# Designing a nanobody against the UVS.2 CUB domain

Our target was the CUB domain of the Xenopus laevis embryonic protein UVS.2.

Target sequence: CGGAFYSSPKTFTSPNYPGNYTTNTNCTWTITAPAGFKVSLRITDFELEIGASCRYDYLNIYNSTLGAVMGPYCGPIDFHSAIVSKSNSMMITMNSDFSKQYKGFSATYTFV

Starting nanobody, numbered sequentially along the chain: EVQLVESGGGLVQAGGSLRLSCVASGINLDEHAIAWYRQPPGNERDWVATIYEDSIKYADSVKGRFTVSRDNAKNTLYLQMNSLEPEDTATYYCWDYQEDIWGQGTLVTVSS

This is the structural model for those sequences.
């Protein structure tokens, strides 16, 4: 799972989406826009296992080359707006533990 | 198969203007992110501008002086350079982001 993306627009998902994602998953997606552009990520569907401080299953979004992280995200979330990177790149990581899987997520990005 | 060919470089006095061309074959320029880069003598390549779809981004050092345009019928990208300064002296390249293909470059020399 995961991948490195250089074209836009593109939709990517957690494993098996819309079916349940896999246990013990560690996925990394990287998105690189052309110089001068930024990545605008819209998460259109999201449900990971909920837990205190998202300690079970979670998604992290790294929105700059300085390593700033947004997240962790877990549980059902309705993202209402796009997440725009501060640089021309964005990294998304997903981790799942050994139990309880949900549909995961679907996301679409564009270069802005 | 994919080729980018720059032309239009030459010697120009400071304050002058010059227009560079980048002719593409094997791709449609309007479907790709295409960038202008420049390499000053003895230095690394610097990003100048990028066009993707209908959006154009410029480096701060050239903003207001350089203008990018595209002629889809001729599959040609242009870089109009105005108010040229000696520090604009460089070999100018166009680059296809998706194909990771560079042109051979065209030398621009700005004399004081």
């Amino acid at each position: 799972c995961g991948g490195a993306f250089y074209s836009s627009p593109k939709t990517f998902t957690s494993p098996n989406y819309p079916g349940n994602y896999t246990t013990n998953t560690n996925c990394t997606w990287t998105i690189t826009a052309p110089a001068g552009f930024k990545v605008s990520l819209r998460i259109t569907d999201f449900e990971l296992e909920i837990g205190a401080s998202c300690r079970y299953d979670y998604l992290n979004i790294y929105n700059s080359t300085l390593g700033a992280v947004m997240g962790p995200y877990c549980g059902p979330i309705d993202f209402h707006s796009a997440i725009v990177s501060k640089s021309n790149s964005m990294m998304i990581t997903m981790n799942s533990d050994f139990s309880k899987q949900y549909k995961g997520f679907s996301a679409t990005y564009t270069f802005v | 198969e994919v080729q980018l060919v720059e032309s239009g470089g030459g010697l120009v006095q400071a304050g002058g203007s010059l227009r560079l061309s980048c002719v593409a074959s094997g791709i449609n320029l309007d479907e790709h992110a295409i960038a202008w880069y420049r390499q000053p003598p003895g230095n690394e390549r610097d990003w100048v501008a990028t066009i993707y779809e209908d959006s154009i981004k410029y480096a701060d050092s050239v903003k207001g002086r350089f203008t990018v345009s595209r002629d889809n019928a001729k599959n040609t990208l242009y870089l109009q350079m105005n108010s040229l300064e000696p520090e604009d002296t460089a070999t100018y390249y166009c680059w296809d982001y998706q194909e990771d293909i560079w042109g051979q470059g065209t030398l621009v020399t700005v004399s004081s």

Nothing here was measured: every structure and every effect on binding was predicted.

## 1. T50->L

We began with T50->L in CDR2, where the threonine hydrogen-bonded to the backbone of target A35 and packed against F37. The predicted effect was much weaker binding than the incumbent, our best design so far. No reliable pose emerged, perhaps because leucine is bulkier and lacks the hydroxyl.

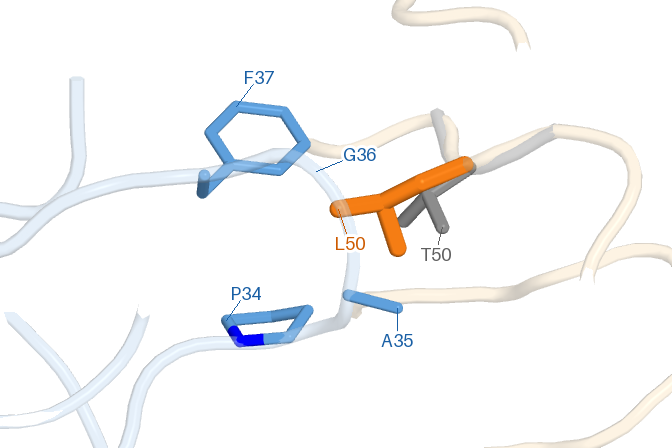
T50->L overlaid on the earlier pose near target P34, A35, G36 and F37, with the old side chain gray, the new one orange and the target blue. Dashes in these pictures mark polar contacts in a single prediction; the description keeps to bonds found in a majority of the models.

## 2. T50->D/Y52->L

Next came T50->D/Y52->L. Besides that threonine, it replaced a CDR2 tyrosine that hydrogen-bonded to the backbone of target S8 and lay against F37 and F111. So, variant versus incumbent: the variant was predicted to bind far more weakly. Its placement was uncertain, and either mutation could have been responsible.

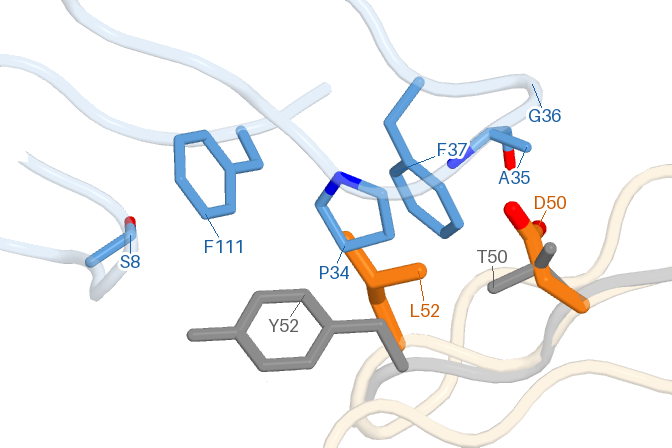
T50->D/Y52->L overlaid on the earlier pose near target S8, A35, F37 and F111.

## 3. K57->I/Y97->F

K57->I/Y97->F changed two loops. In CDR2, K57 rested on target G36 and F37; in CDR3, Y97 touched target Y6, A33 and P34 and hydrogen-bonded to the T32 backbone. The variant was expected to bind much worse. Both mutations removed polar groups, but without a trustworthy pose we couldn't say which mattered.

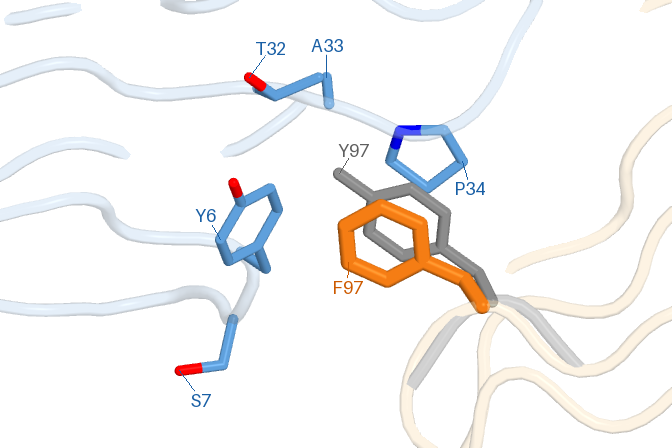
Y97->F overlaid on the earlier pose near target Y6, T32, A33 and P34.

## 4. S55->D/K57->D

S55->D/K57->D put acids at two CDR2 positions that both touched target F37. The prediction: likely a poorer binder than the incumbent. The complex had no dependable arrangement, and carboxylates may have been poor neighbors for that aromatic ring.

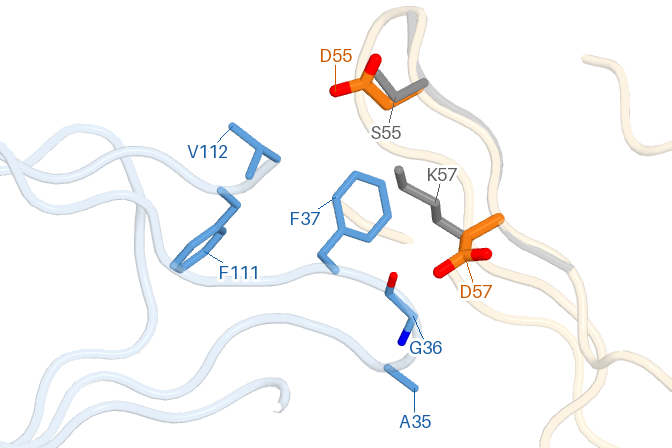
S55->D/K57->D overlaid on the earlier pose near target G36, F37 and V112.

## 5. A33->Q

Now to CDR1, where A33->Q replaced a binder alanine that sat against target P34. The expected effect was a large loss of affinity. The variant couldn't be placed with confidence, possibly because glutamine needed more room than the alanine's methyl group.

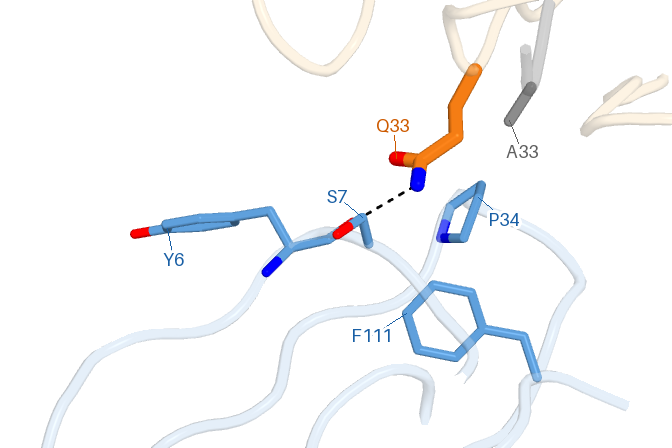
A33->Q with target Y6, S7, P34 and F111.

## 6. Y97->S

Y97->S removed the CDR3 ring that spanned target Y6, T32, A33 and P34. Set against the incumbent, the variant was predicted to bind about the same. Serine made no lasting target contact, while binder Y52 picked up P34. Apparently the tyrosine had contributed less than its contacts suggested.

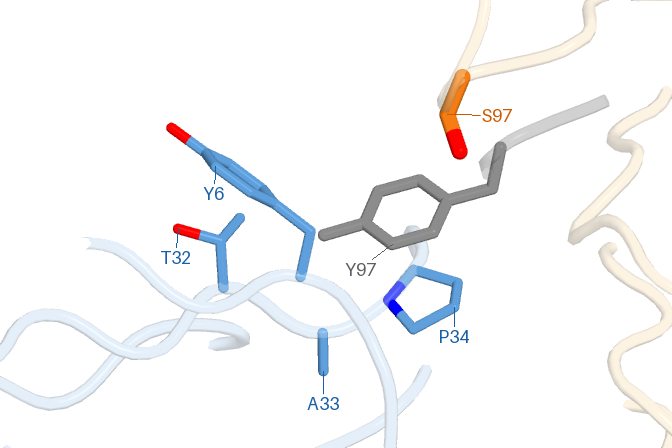
Y97->S with target Y6, T32, A33 and P34.

## 7. K57->D

K57->D, this time alone, swapped the lysine lying across target G36 and F37 for a short acid. The variant was computed to bind much worse. Again the pose was unresolved; aspartate probably couldn't replace lysine's long hydrocarbon stem. Why the predicted loss was milder with S55->D present remained unexplained.

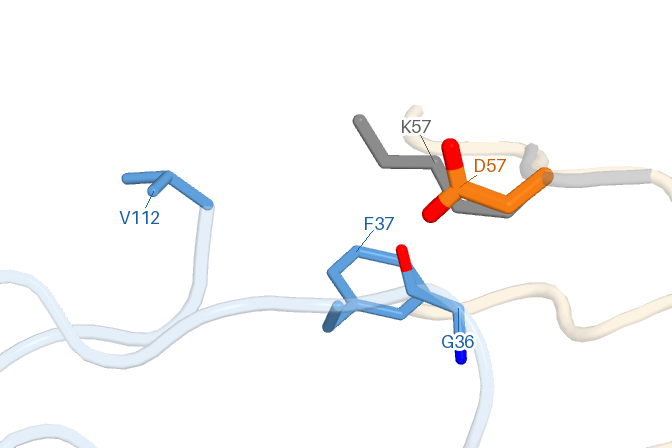
K57->D overlaid on the earlier pose near target G36, F37 and V112.

## 8. T50->I/Y52->N

T50->I/Y52->N altered the CDR2 residues hydrogen-bonded to the backbone at target A35 and S8. With this pair: a far poorer predicted binder than the incumbent. No convincing complex formed. Losing the threonine hydroxyl or the tyrosine's reach toward F37 and F111 could each have mattered.

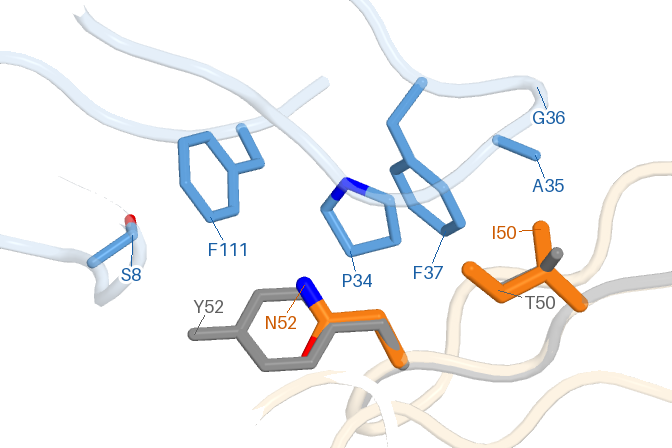
T50->I/Y52->N overlaid on the earlier pose near target S8, A35, F37 and F111.

## 9. T50->I

Then we had T50->I by itself, keeping threonine's branched shape beside target A35 and F37. The computed effect was much weaker binding, with no settled pose. So this mutation sufficed without Y52->N, and branching was apparently no substitute for a small side chain with a hydroxyl.

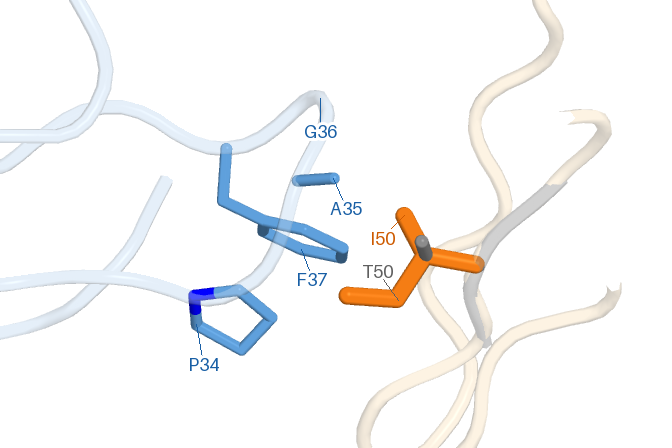
T50->I overlaid on the earlier pose near target P34, A35, G36 and F37.

## 10. T50->W

T50->W put a large aromatic where threonine met target A35 and F37. So, tryptophan versus the incumbent: far weaker predicted binding. The pose was again uncertain. Tryptophan can donate a hydrogen bond, but its rings were probably too big for this spot.

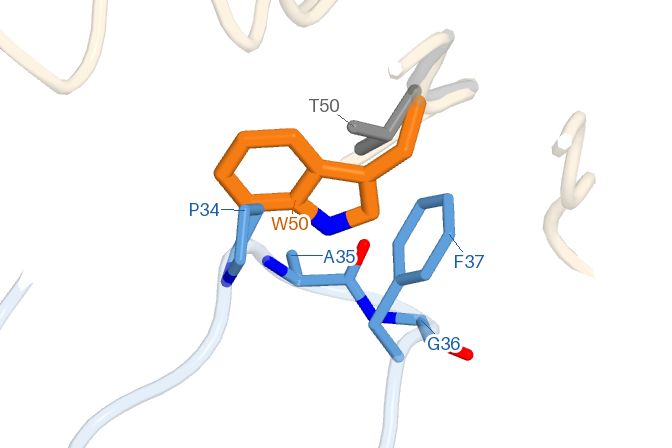
T50->W overlaid on the earlier pose near target P34, A35, G36 and F37.

## 11. Y52->R

Y52->R replaced the tyrosine bridging target S8, F37 and F111. The variant was predicted to bind about as well as the incumbent. Arginine kept the S8 backbone hydrogen bond and touched both phenylalanines, suggesting that a long side chain with a flat, polar end could do the same job. We kept tyrosine.

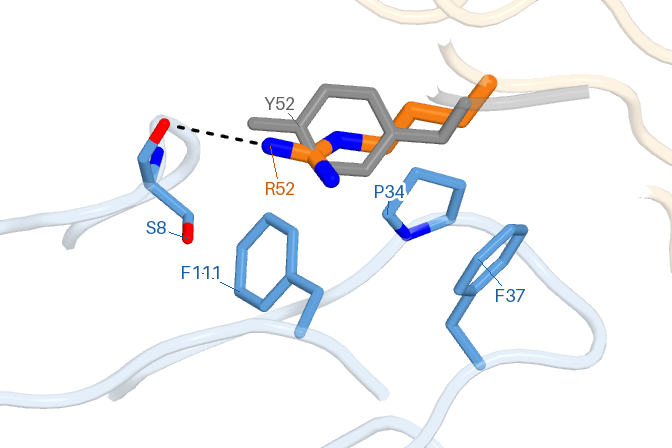
Y52->R with target S8, P34, F37 and F111.

## 12. Y97->H

Y97->H offered a smaller ring where tyrosine touched target Y6, A33 and P34 and bonded to the T32 backbone. With histidine here: a better predicted binder, and our new incumbent. It kept that hydrogen bond and packed against target T32, A33 and P34, though no longer Y6. A compact polar ring may have fitted this backbone more snugly.

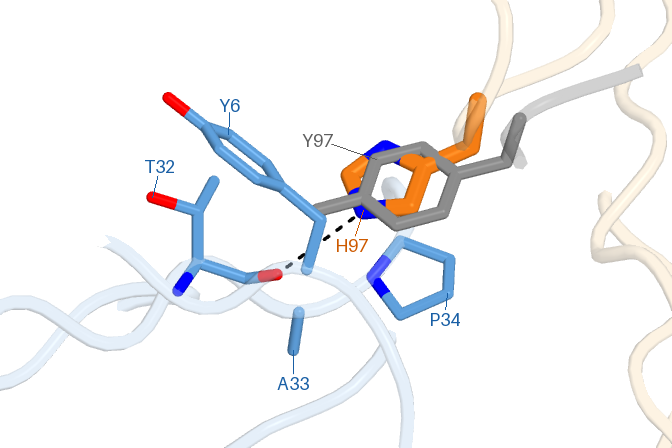
Y97->H with target Y6, T32, A33 and P34.

## 13. T50->L

T50->L returned, now alongside H97, again replacing the threonine next to target A35 and F37. The modelled effect was a steep drop in affinity. There was still no credible pose, so the CDR3 change didn't appear to relax the demands on position 50.

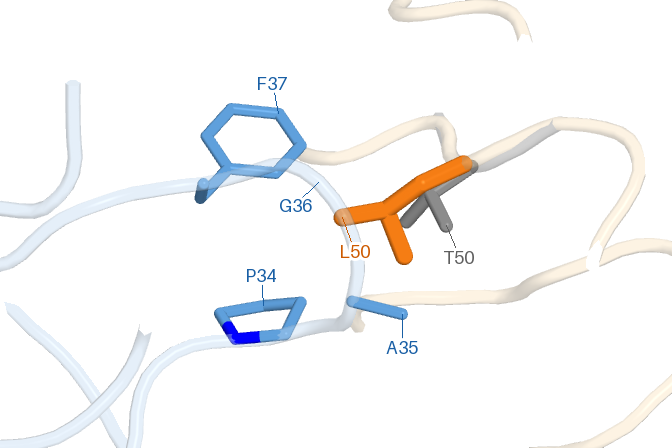
T50->L overlaid on the earlier pose near target P34, A35, G36 and F37.

## 14. D100->R

D100->R reversed the charge of a CDR3 residue that had no persistent target contact. Variant versus incumbent: the variant was predicted to bind tighter, and we carried it forward. Arginine reached target Y6, binder H97 gained packing and a backbone hydrogen bond there, and binder Q98 met target S7. Arginine often lies well against aromatic rings, and may have drawn the loop closer.

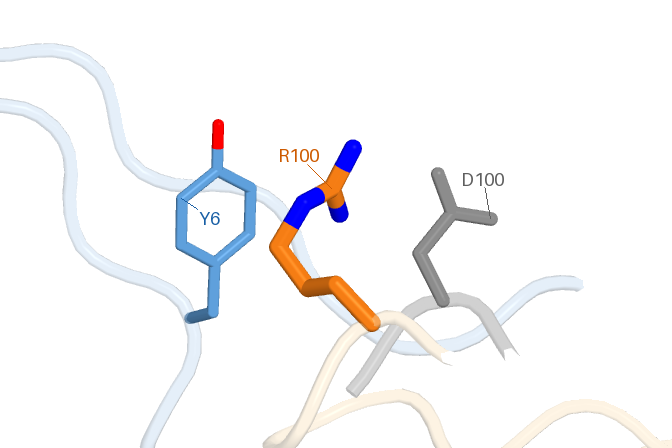
D100->R with target Y6.

## 15. H97->L/Q98->H

H97->L/Q98->H changed neighboring CDR3 residues. H97 bonded to the backbone of target Y6 and T32 and also touched target A33 and P34; Q98 rested on S7. The variant was expected to bind much worse.

Leucine retained only P34, and H98 merely grazed Y6 and S7. New contacts from binder Y52 to P34 and R100 to Y6 didn't compensate. Losing histidine's hydrogen bonds was a plausible cause, but serine had once been tolerated at 97, and Q98->H may have contributed.

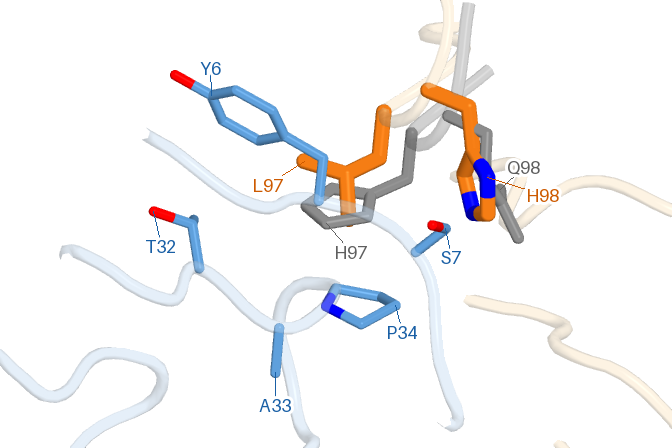
H97->L/Q98->H with target Y6, S7, T32, A33 and P34.

## 16. L29->V

L29->V shortened a CDR1 residue with no regular target contact. Valine in the binder: predicted to be on par with the incumbent. It stayed clear of the target too, which probably explained the indifference, and leucine remained.

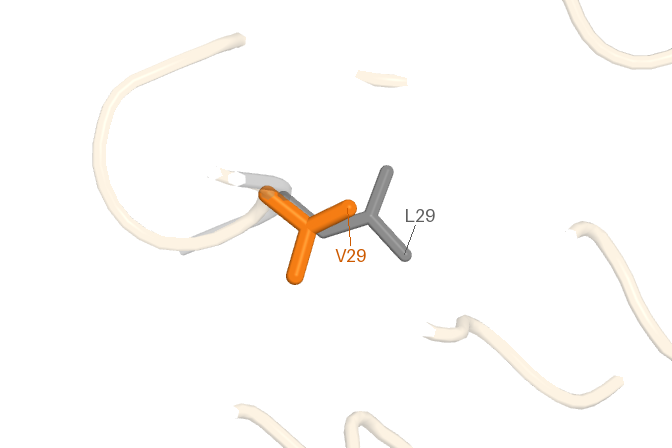
L29->V, with no target residue close enough to be drawn.

## 17. A33->F/K57->T

A33->F/K57->T enlarged the binder alanine on target P34 and shortened the lysine on G36 and F37. The predicted effect was much weaker binding.

F33 touched target P34, F37 and F111, and binder T50 gained P34. But binder Y52 lost S8, F37 and F111, and T57 kept only G36. The new ring may have displaced Y52, although we couldn't separate that from the shortening at 57.

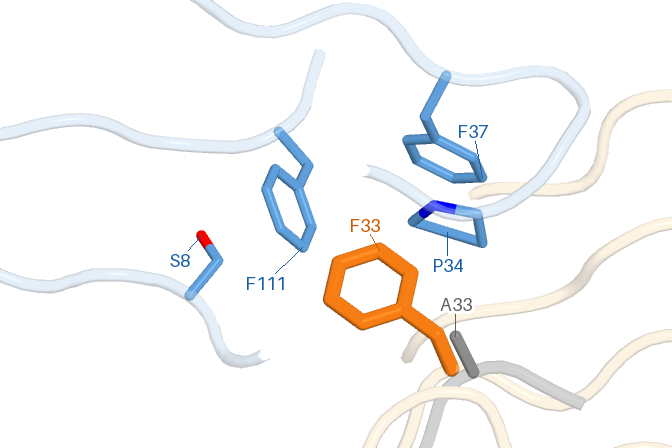
A33->F with target S8, P34, F37 and F111.

## 18. K57->R/Q98->D

K57->R/Q98->D replaced the lysine on target G36 and F37 and the glutamine on S7. So, against the incumbent: the variant was predicted to bind tighter, and it took over.

R57 kept lysine's packing and added a hydrogen bond to the G36 backbone, while D98 hydrogen-bonded to S7. Binder T50 gained P34, and Y52 shifted its bond from the backbone of target S8 to the side chain. Either new polar link could have helped; neither mutation was tested alone.

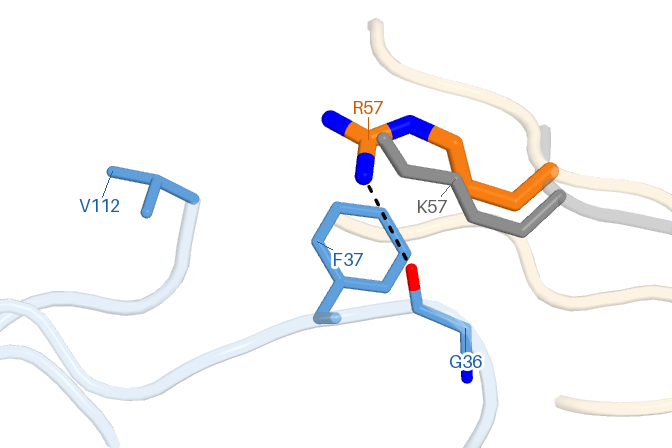
K57->R with target G36, F37 and V112.

## 19. R100->H

R100->H exchanged the arginine lying on target Y6 for a shorter ring. The variant was predicted to bind worse. Histidine still touched Y6, and binder R57 gained a bond to the target V112 backbone, but D98 lost its bond to S7 and T50 lost P34. Arginine's reach or charge may have helped position CDR3.

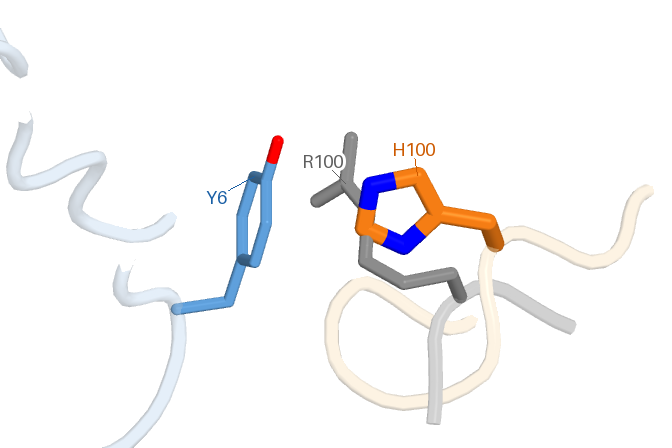
R100->H with target Y6.

## What this target wants

The best design was number 18, carrying K57->R/Y97->H/Q98->D/D100->R. It was predicted to bind far better than the starting nanobody, with a confidently modelled interface.

Final sequence: EVQLVESGGGLVQAGGSLRLSCVASGINLDEHAIAWYRQPPGNERDWVATIYEDSIRYADSVKGRFTVSRDNAKNTLYLQMNSLEPEDTATYYCWDHDERIWGQGTLVTVSS

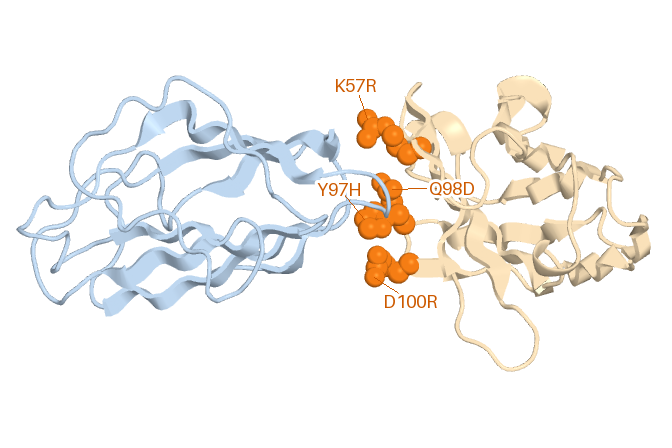
The final complex, with the target pale blue, the binder pale orange and side chains that differ from the start as orange spheres.

The predictions favored a binder that covers the target's loop from P34 to F37 and hydrogen-bonds to exposed backbone. On the binder, that meant a small alanine at 33 against P34, threonine at 50 bonded to A35, and tyrosine or arginine at 52 spanning S8, F37 and F111. Position 57 favored a long, basic side chain over G36 and F37. Framework W47, never varied, covered A35 and G36, while S55 touched F37.

In CDR3, the predictions favored histidine at 97, bonding to the backbone of target Y6 and T32, and arginine at 100 against Y6. Aspartate at 98 bonded to S7, though its benefit was seen only together with R57.

They argued against larger side chains at binder positions 33 and 50, an acid at 57, and trading away arginine at 100. Above all, they favored leaving T50 alone: every design that replaced it was predicted to bind far worse.